User: What chemical problem does this site pose for a nanobody? The target is a polymerase beta nucleotidyltransferase domain-containing protein from a Candidatus Hydrothermota bacterium.

Target sequence: MTNDEIIKEIVERLKKVPEVKKIIVFGSRARGDYSEESDIDLLVIGDFEGKIVWRRYHLLLNLIDLHEKIDIDIFPLREDELIELVDSGSSFWKEVIHSGSVVYGT

Starting nanobody: QVQLQESGGGLVQAGGSLRLSCAASGTTSSIALSGWYRQAPGKEREFVATIFDNGYTSYADSVKGRFTISRDNAKNTVYLQMNSLKPEDTAVYYCAVIFLSDPKYVYWGQGTQVTVSS

Folding the sequences together gives this model.
Amino acid sequence: MTNDEIIKEIVERLKKVPEVKKIIVFGSRARGDYSEESDIDLLVIGDFEGKIVWRRYHLLLNLIDLHEKIDIDIFPLREDELIELVDSGSSFWKEVIHSGSVVYGT
Amino acid sequence: QVQLQESGGGLVQAGGSLRLSCAASGTTSSIALSGWYRQAPGKEREFVATIFDNGYTSYADSVKGRFTISRDNAKNTVYLQMNSLKPEDTAVYYCAVIFLSDPKYVYWGQGTQVTVSS
């Protein structure tokens, strides 16, 4: 599968999860300097409840067959949580917002 | 040895109800996250419902208002009550369970067939 095909498949599956509002690809897949074995890094913005670890599994269970082939790192945050991380001075999350590619939502 | 035993599937007429069960044995750990997924012939496995350790529930839009996920922590059992069944609900239903003691490992049931006739 091409990078575009894999990302499209991820979007088609995750958009069926009602909490999911926006999906941002970042890291090597967004920059274009990836191999077929590179991780897929996803910031998923949505109306999530509960601990981040369980949000991650709630989403990842939709992608298990893909995850067996390619590591998929999911960061499932509410918008207010992302804003707080950026406002606290996180250079990592500032970079994700700056260079990430929105693949679903507005 | 952790084992998941799914039950409650079968053939039902449209408008009917079924209750699926997924009973975990072989562990004393509590369930951290559990859910139901389904796969119709020629389609990808799709999300149906999830229940979190704090009781929060999430449902696919296609089943919201008709299906209810629940659990009995004392029995380490997850349920899916399916009401107002439609032919498009026809699929193999799989439960998935993550335990607090080893949250990196996902246990899947073998699947149970649900067939909704018109």
């Amino acid at each position: 599968m091409t990078n575009d095909e894999i990302i499209k498949e991820i979007v088609e599956r995750l958009k069926k999860v009602p909490e999911v509002k926006k999906i941002i690809v970042f890291g090597s897949r967004a920059r274009g300097d990836y191999s077929e074995e590179s991780d897929i890094d996803l910031l998923v913005i949505g109306d999530f409840e509960g601990k981040i670890v369980w949000r991650r599994y709630h989403l990842l269970l939709n992608l298990i067959d893909l995850h067996e082939k390619i590591d998929i790192d999911i960061f499932p945050l509410r918008e207010d949580e992302l804003i707080e991380l950026v406002d606290s001075g996180s250079s990592f999350w500032k970079e994700v917002i700056h260079s990430g590619s929105v693949v679903y939502g507005t | 040895q952790v084992q998941l035993q799914e039950s409650g599937g079968g053939l039902v007429q449209a408008g009917g109800s079924l209750r699926l069960s997924c009973a975990a044995s072989g562990t004393t750990s509590s369930i951290a996250l559990s859910g139901w997924y389904r796969q119709a012939p020629g389609k990808e496995r799709e999300f149906v419902a999830t229940i979190f350790d704090n009781g929060y529930t999430s449902y696919a839009d296609s089943v919201k208002g008709r299906f209810t996920i629940s659990r009995d922590n004392a029995k380490n059992t997850v349920y899916l009550q399916m009401n107002s069944l439609k032919p498009e609900d026809t699929a193999v239903y799989y439960c998935a369970v993550i335990f607090l003691s080893d949250p990196k490992y996902v246990y899947w049931g073998q699947g149970t067939q649900v067939t909704v006739s018109s």

Model: A binder has to cover exposed aromatic and aliphatic side chains while accommodating the charges around them. The target displays W54, Y57, H58 and L61 along a helix, with R13, K16, E19 and D65 among the surrounding charged residues. Numbering is sequential along each chain, with no antibody scheme. All structures here are modeled, so every effect on binding is a prediction rather than a measurement. Each variant is compared with the template, the best design so far.

User: What does Y59W do in the nanobody's CDR2?

Model: Computed binding goes down. Both tyrosine and tryptophan only graze target P18. Binder L33 and S58 gain contacts with target H58, so the contacts don't explain the decline. The template keeps Y59.

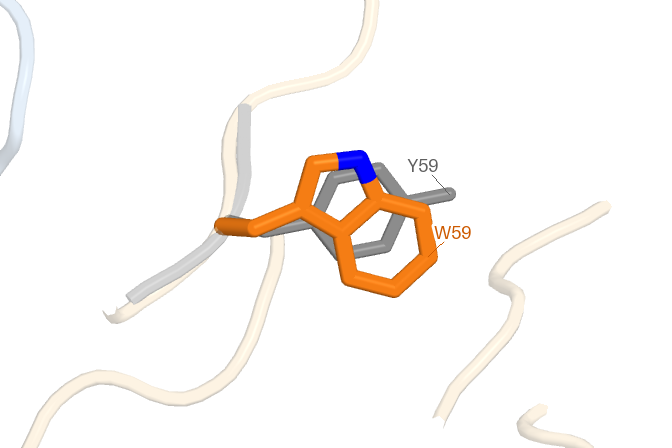
Y59W, with the old side chain gray and the new one orange; target residues, blue in the close-ups, are too distant to appear here. The close-ups each come from a single predicted structure, whose polar contacts are dashed; the text goes by what most predictions agree on, which may be fewer bonds.

User: And V106P, in CDR3?

Model: Computed binding goes up, making this variant the template. Proline rests against target L61, as valine does. Binder L33 gains packing on target H58, and binder I98 on target L61, although hydrogen bonds from binder D53 and the P103 backbone disappear. Proline restricts the backbone and may favor a loop shape suited to the helix.

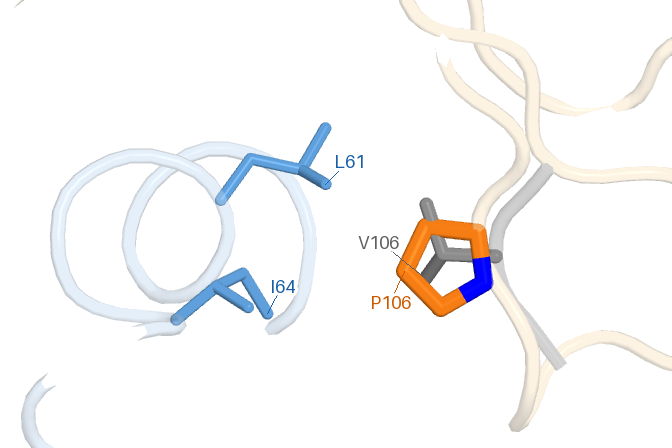
V106P with target L61 and I64.

User: What about F52M in CDR2?

Model: Computed binding goes down sharply, so F52 stays. Methionine still touches target W54 and H58, but a flexible chain probably cannot match the broad, rigid face that phenylalanine offers those rings.

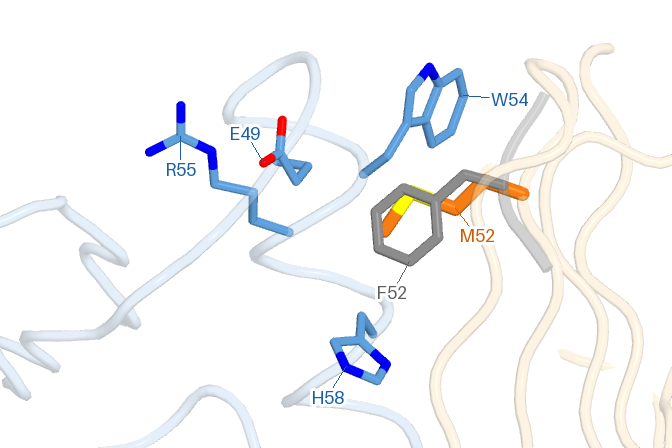
F52M with target E49, W54, R55 and H58.

User: How does P103V fare in CDR3?

Model: Computed binding holds steady, and the template keeps proline. Both residues lie against target W54. The variant restores hydrogen bonds from this position's backbone to target Y57 and from binder D53 to target W54, while binder L33 leaves target H58. Extra hydrogen bonds need not bring a net gain.

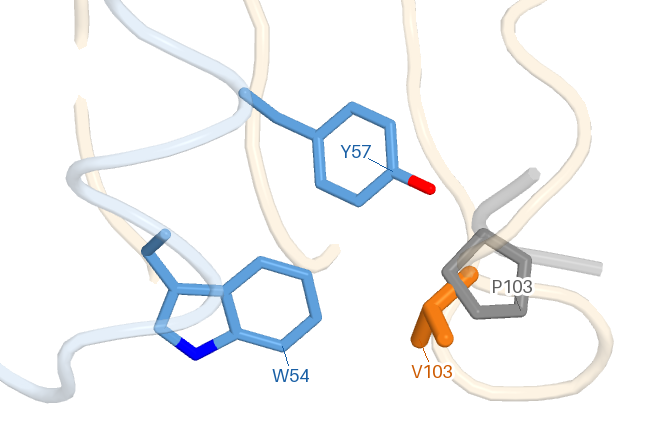
P103V with target W54 and Y57.

User: What happens with S58I in CDR2?

Model: Computed binding goes down steeply, and the substitution is dropped. Serine hydrogen-bonds to target E19, whereas the isoleucine variant cannot be placed reliably on the target. Putting a larger hydrocarbon beside a carboxylate, in place of a hydroxyl, is a plausible cause.

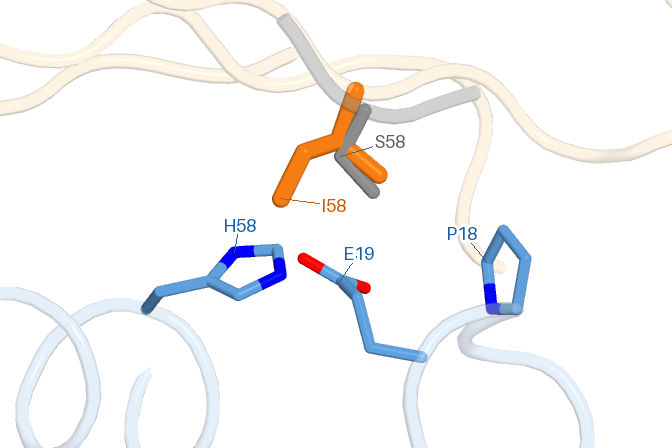
S58I with target P18, E19 and H58.

User: What does reversing a CDR3 charge with K104D do?

Model: It makes computed binding go up, and D104 enters the template. Lysine only brushes target Y57, while aspartate hydrogen-bonds to it. The binder's P103 backbone also regains its bond to that tyrosine, though binder L33 loses target H58. Removing a positive charge near target R56 may contribute.

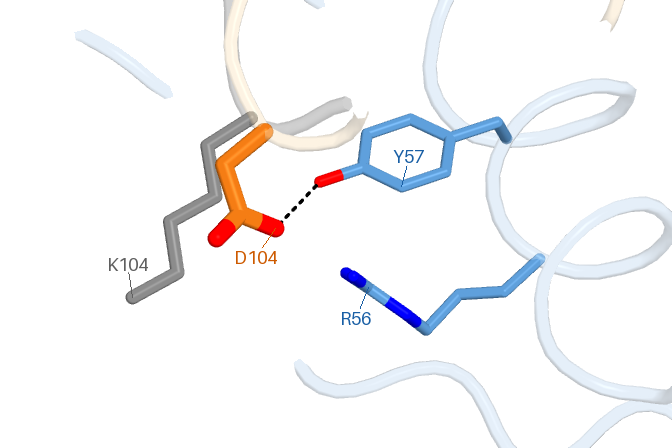
K104D with target R56 and Y57.

User: And I98V, also in CDR3?

Model: Computed binding barely moves, so I98 remains. Isoleucine reaches target Y57 and L61, while valine, a carbon shorter, reaches only Y57. That contact with the leucine appears dispensable.

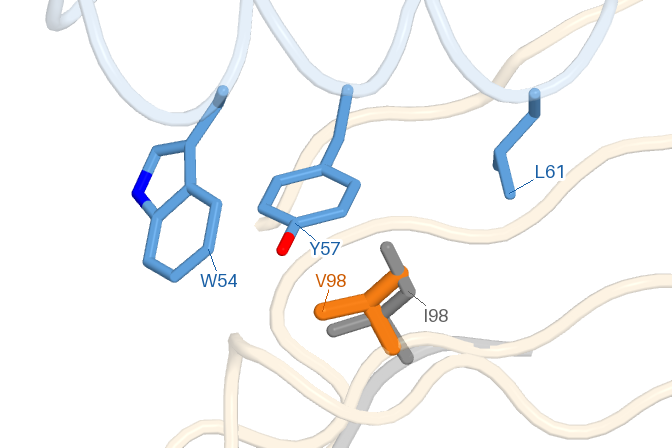
I98V with target W54, Y57 and L61.

User: How about L100I in the same loop?

Model: There is no real change in computed binding, and L100 stays. Leucine covers part of target W54, but isoleucine finds no consistent partner, and binder I98 slips off target L61. Other binder residues around the tryptophan may make up for the loss.

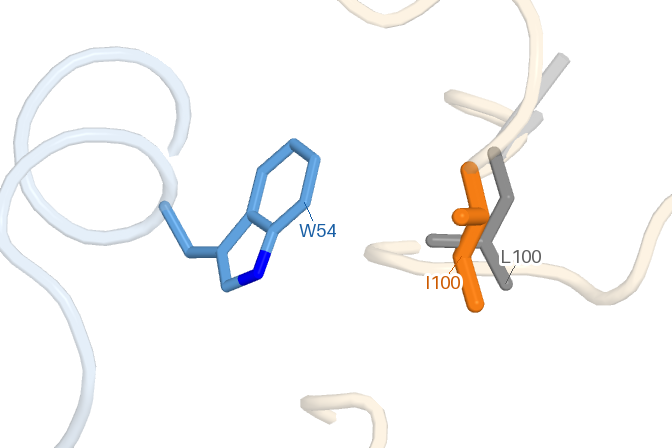
L100I with target W54.

User: What follows from D104N?

Model: Computed binding stays level, and the template retains aspartate. Asparagine keeps the hydrogen bond to target Y57, while binder I98 loses target L61. A negative charge therefore seems unnecessary here.

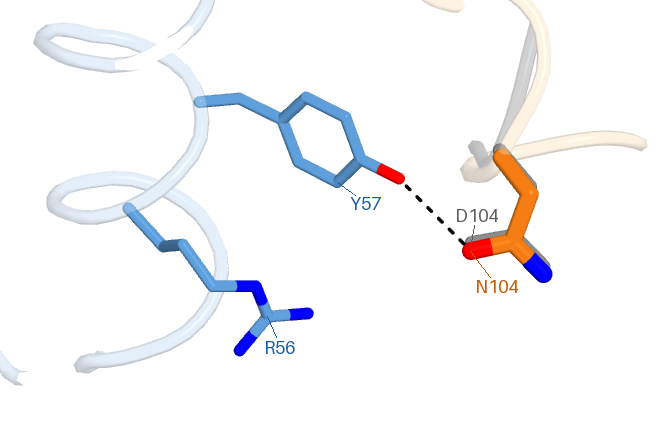
D104N with target R56 and Y57.

User: What does I98R do?

Model: Computed binding goes down by a wide margin, and I98 is kept. Isoleucine sits against target Y57 and L61, but the arginine variant has no dependable binding pose. A long, charged side chain is probably hard to accommodate on this hydrophobic patch.

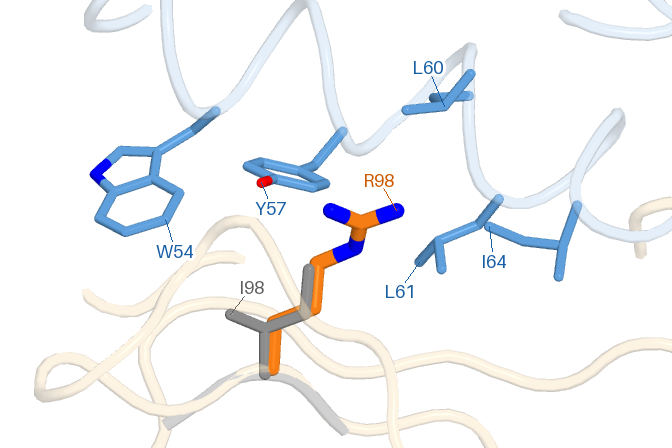
I98R laid onto the template's pose, with target W54, Y57, L60, L61 and I64.

User: And P103K?

Model: Computed binding is essentially unchanged, so proline stays. Lysine preserves both the packing on target W54 and the backbone bond to target Y57. Binder L33 takes over from L100 against the tryptophan. Proline, valine and lysine all offer aliphatic carbons, which may be enough here.

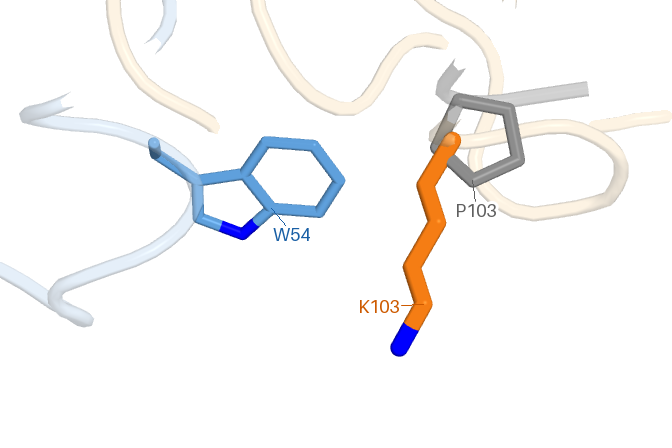
P103K with target W54.

User: How does I98Y compare?

Model: With tyrosine, computed binding goes down, and the template is unchanged. Like isoleucine, it contacts target Y57 and L61. Binder A96 gains target L61 and binder L33 gains target H58, but binder P106 loses its hold on L61. The bulky ring may disturb how CDR3 settles, even though binder E44 moves away from the like charge of target D65.

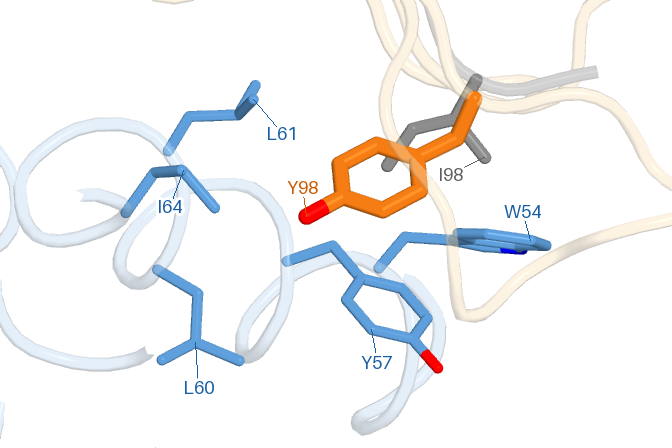
I98Y with target W54, Y57, L60, L61 and I64.

User: What about S58T?

Model: Computed binding goes down, so serine remains. Threonine keeps the hydrogen bond to target E19 and adds packing against it. However, binder Y56 loses its own bond to that glutamate, the binder's P103 backbone loses its bond to target Y57, and binder W108 leaves target L61. Some new packing appears elsewhere, but together with isoleucine, this suggests little room for a branched side chain.

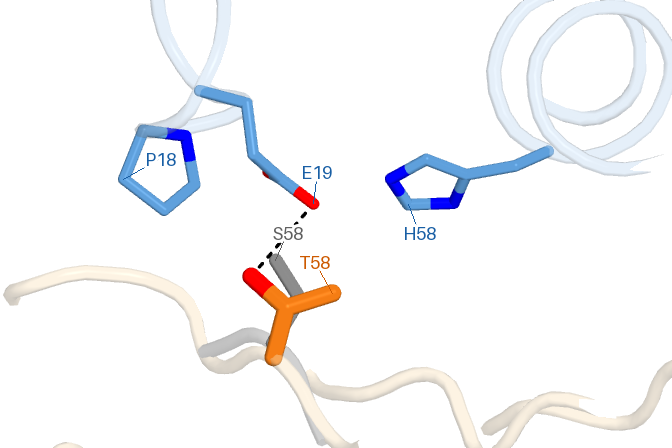
S58T with target P18, E19 and H58.

User: What is the effect of D104E?

Model: Computed binding is about the same, and D104 stays. The longer glutamate gives up the hydrogen bond and only skims target Y57, while binder I98 loses target L61. Since aspartate, asparagine and glutamate perform alike, the earlier gain may owe more to removing lysine than to forming that bond.

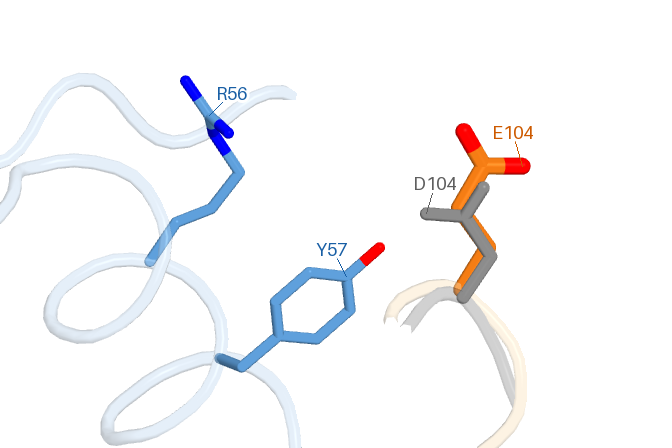
D104E with target R56 and Y57.

User: And F52L?

Model: Computed binding goes down heavily, and phenylalanine is retained. Its packing on target W54 and H58 gives way to glancing contacts with target E49 and W54, although binder L33 picks up both rings. Taken with methionine, this suggests that hydrophobicity alone cannot replace the aromatic ring.

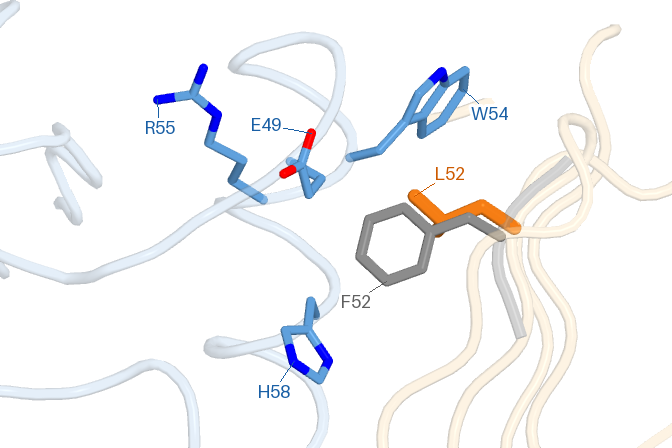
F52L with target E49, W54, R55 and H58.

User: What does A32G do in CDR1?

Model: Computed binding goes up, and this variant becomes the template. Alanine presses on target W54, whereas glycine hardly meets it. Binder L33 and D53 now pack on that tryptophan, and binder F52 reaches target R55. Meanwhile, binder I98 loses target L61, and binder P103 and D104 lose their bonds to target Y57. Removing the methyl group may let neighboring residues close around the tryptophan.

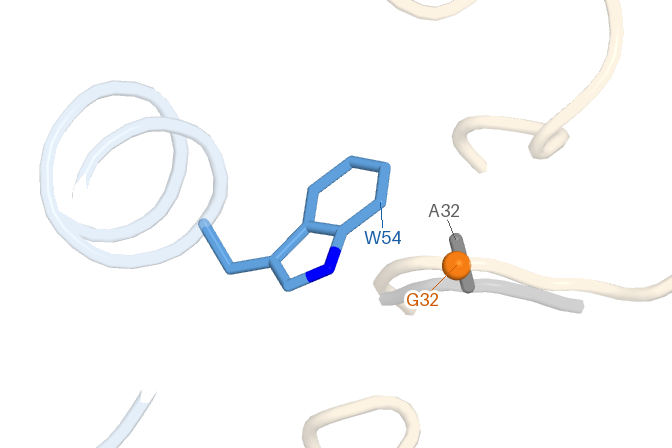
A32G with target W54.

User: How does I98V behave on this template?

Model: Again computed binding shows little change, and isoleucine stays. Both side chains now contact target W54 and Y57. With valine, the binder's P103 backbone and P106 also engage target Y57. Either compact hydrophobic residue seems to fit.

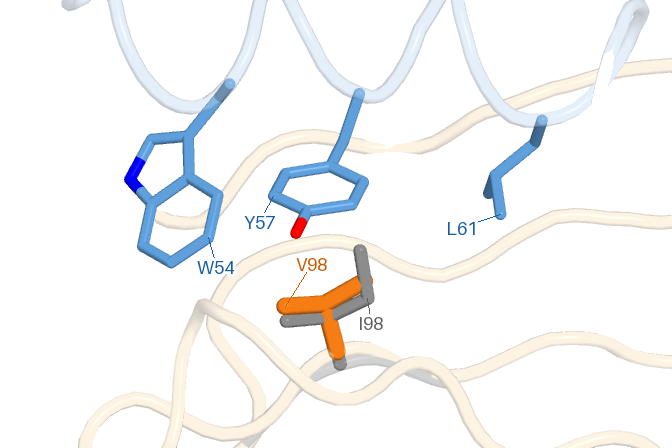
I98V in the G32 template, with target W54, Y57 and L61.

User: And Y105N in CDR3?

Model: Computed binding neither rises nor falls appreciably, so Y105 remains. Neither residue has a lasting contact with the target, which probably explains the tolerance. The bond from the binder's P103 backbone to target Y57 returns without a clear benefit.

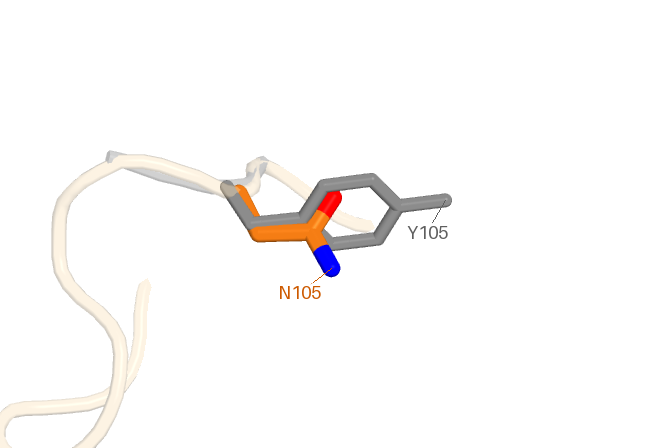
Y105N, with no target residue close enough to be drawn.

User: Which design is best overall?

Model: The template carrying A32G, K104D and V106P. Its computed binding is far above the starting nanobody's, and its interface is predicted with confidence.

Final sequence: QVQLQESGGGLVQAGGSLRLSCAASGTTSSIGLSGWYRQAPGKEREFVATIFDNGYTSYADSVKGRFTISRDNAKNTVYLQMNSLKPEDTAVYYCAVIFLSDPDYPYWGQGTQVTVSS

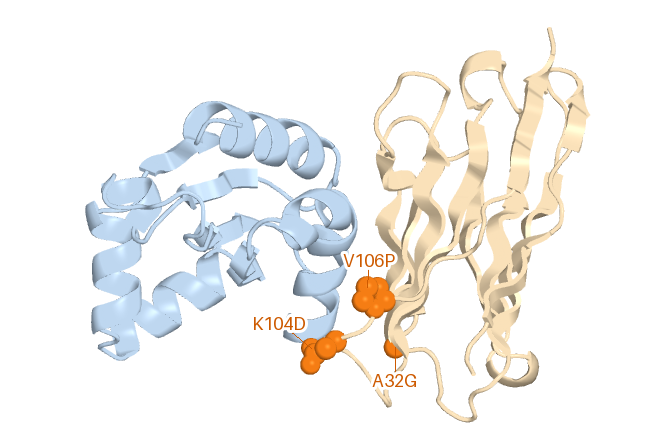
The final complex, with the target pale blue, the binder pale orange and the side chains that differ from the start as orange spheres.

User: So what does this target want from a binder?

Model: The predictions favor close, largely hydrophobic coverage of target W54, Y57, H58 and L61. On the binder, that means aromatic F52 against the tryptophan and histidine, compact isoleucine or valine at 98, glycine at 32 and proline at 106. Binder L33 adds cover on the target's W54 and Y57, and framework Y37 and W108 on its L61, though these three are never substituted.

On the polar side, the models favor small S58, which joins binder Y56 in hydrogen-bonding to target E19 and binder T50 in bonding to target H58. Binder 104 does well with aspartate, and about equally with asparagine or glutamate. Binder positions 100, 103 and 105 tolerate the replacements tried.

The predictions argue against aliphatic replacements at binder 52, branched residues at 58, arginine or tyrosine at 98, tryptophan at 59 and lysine at 104.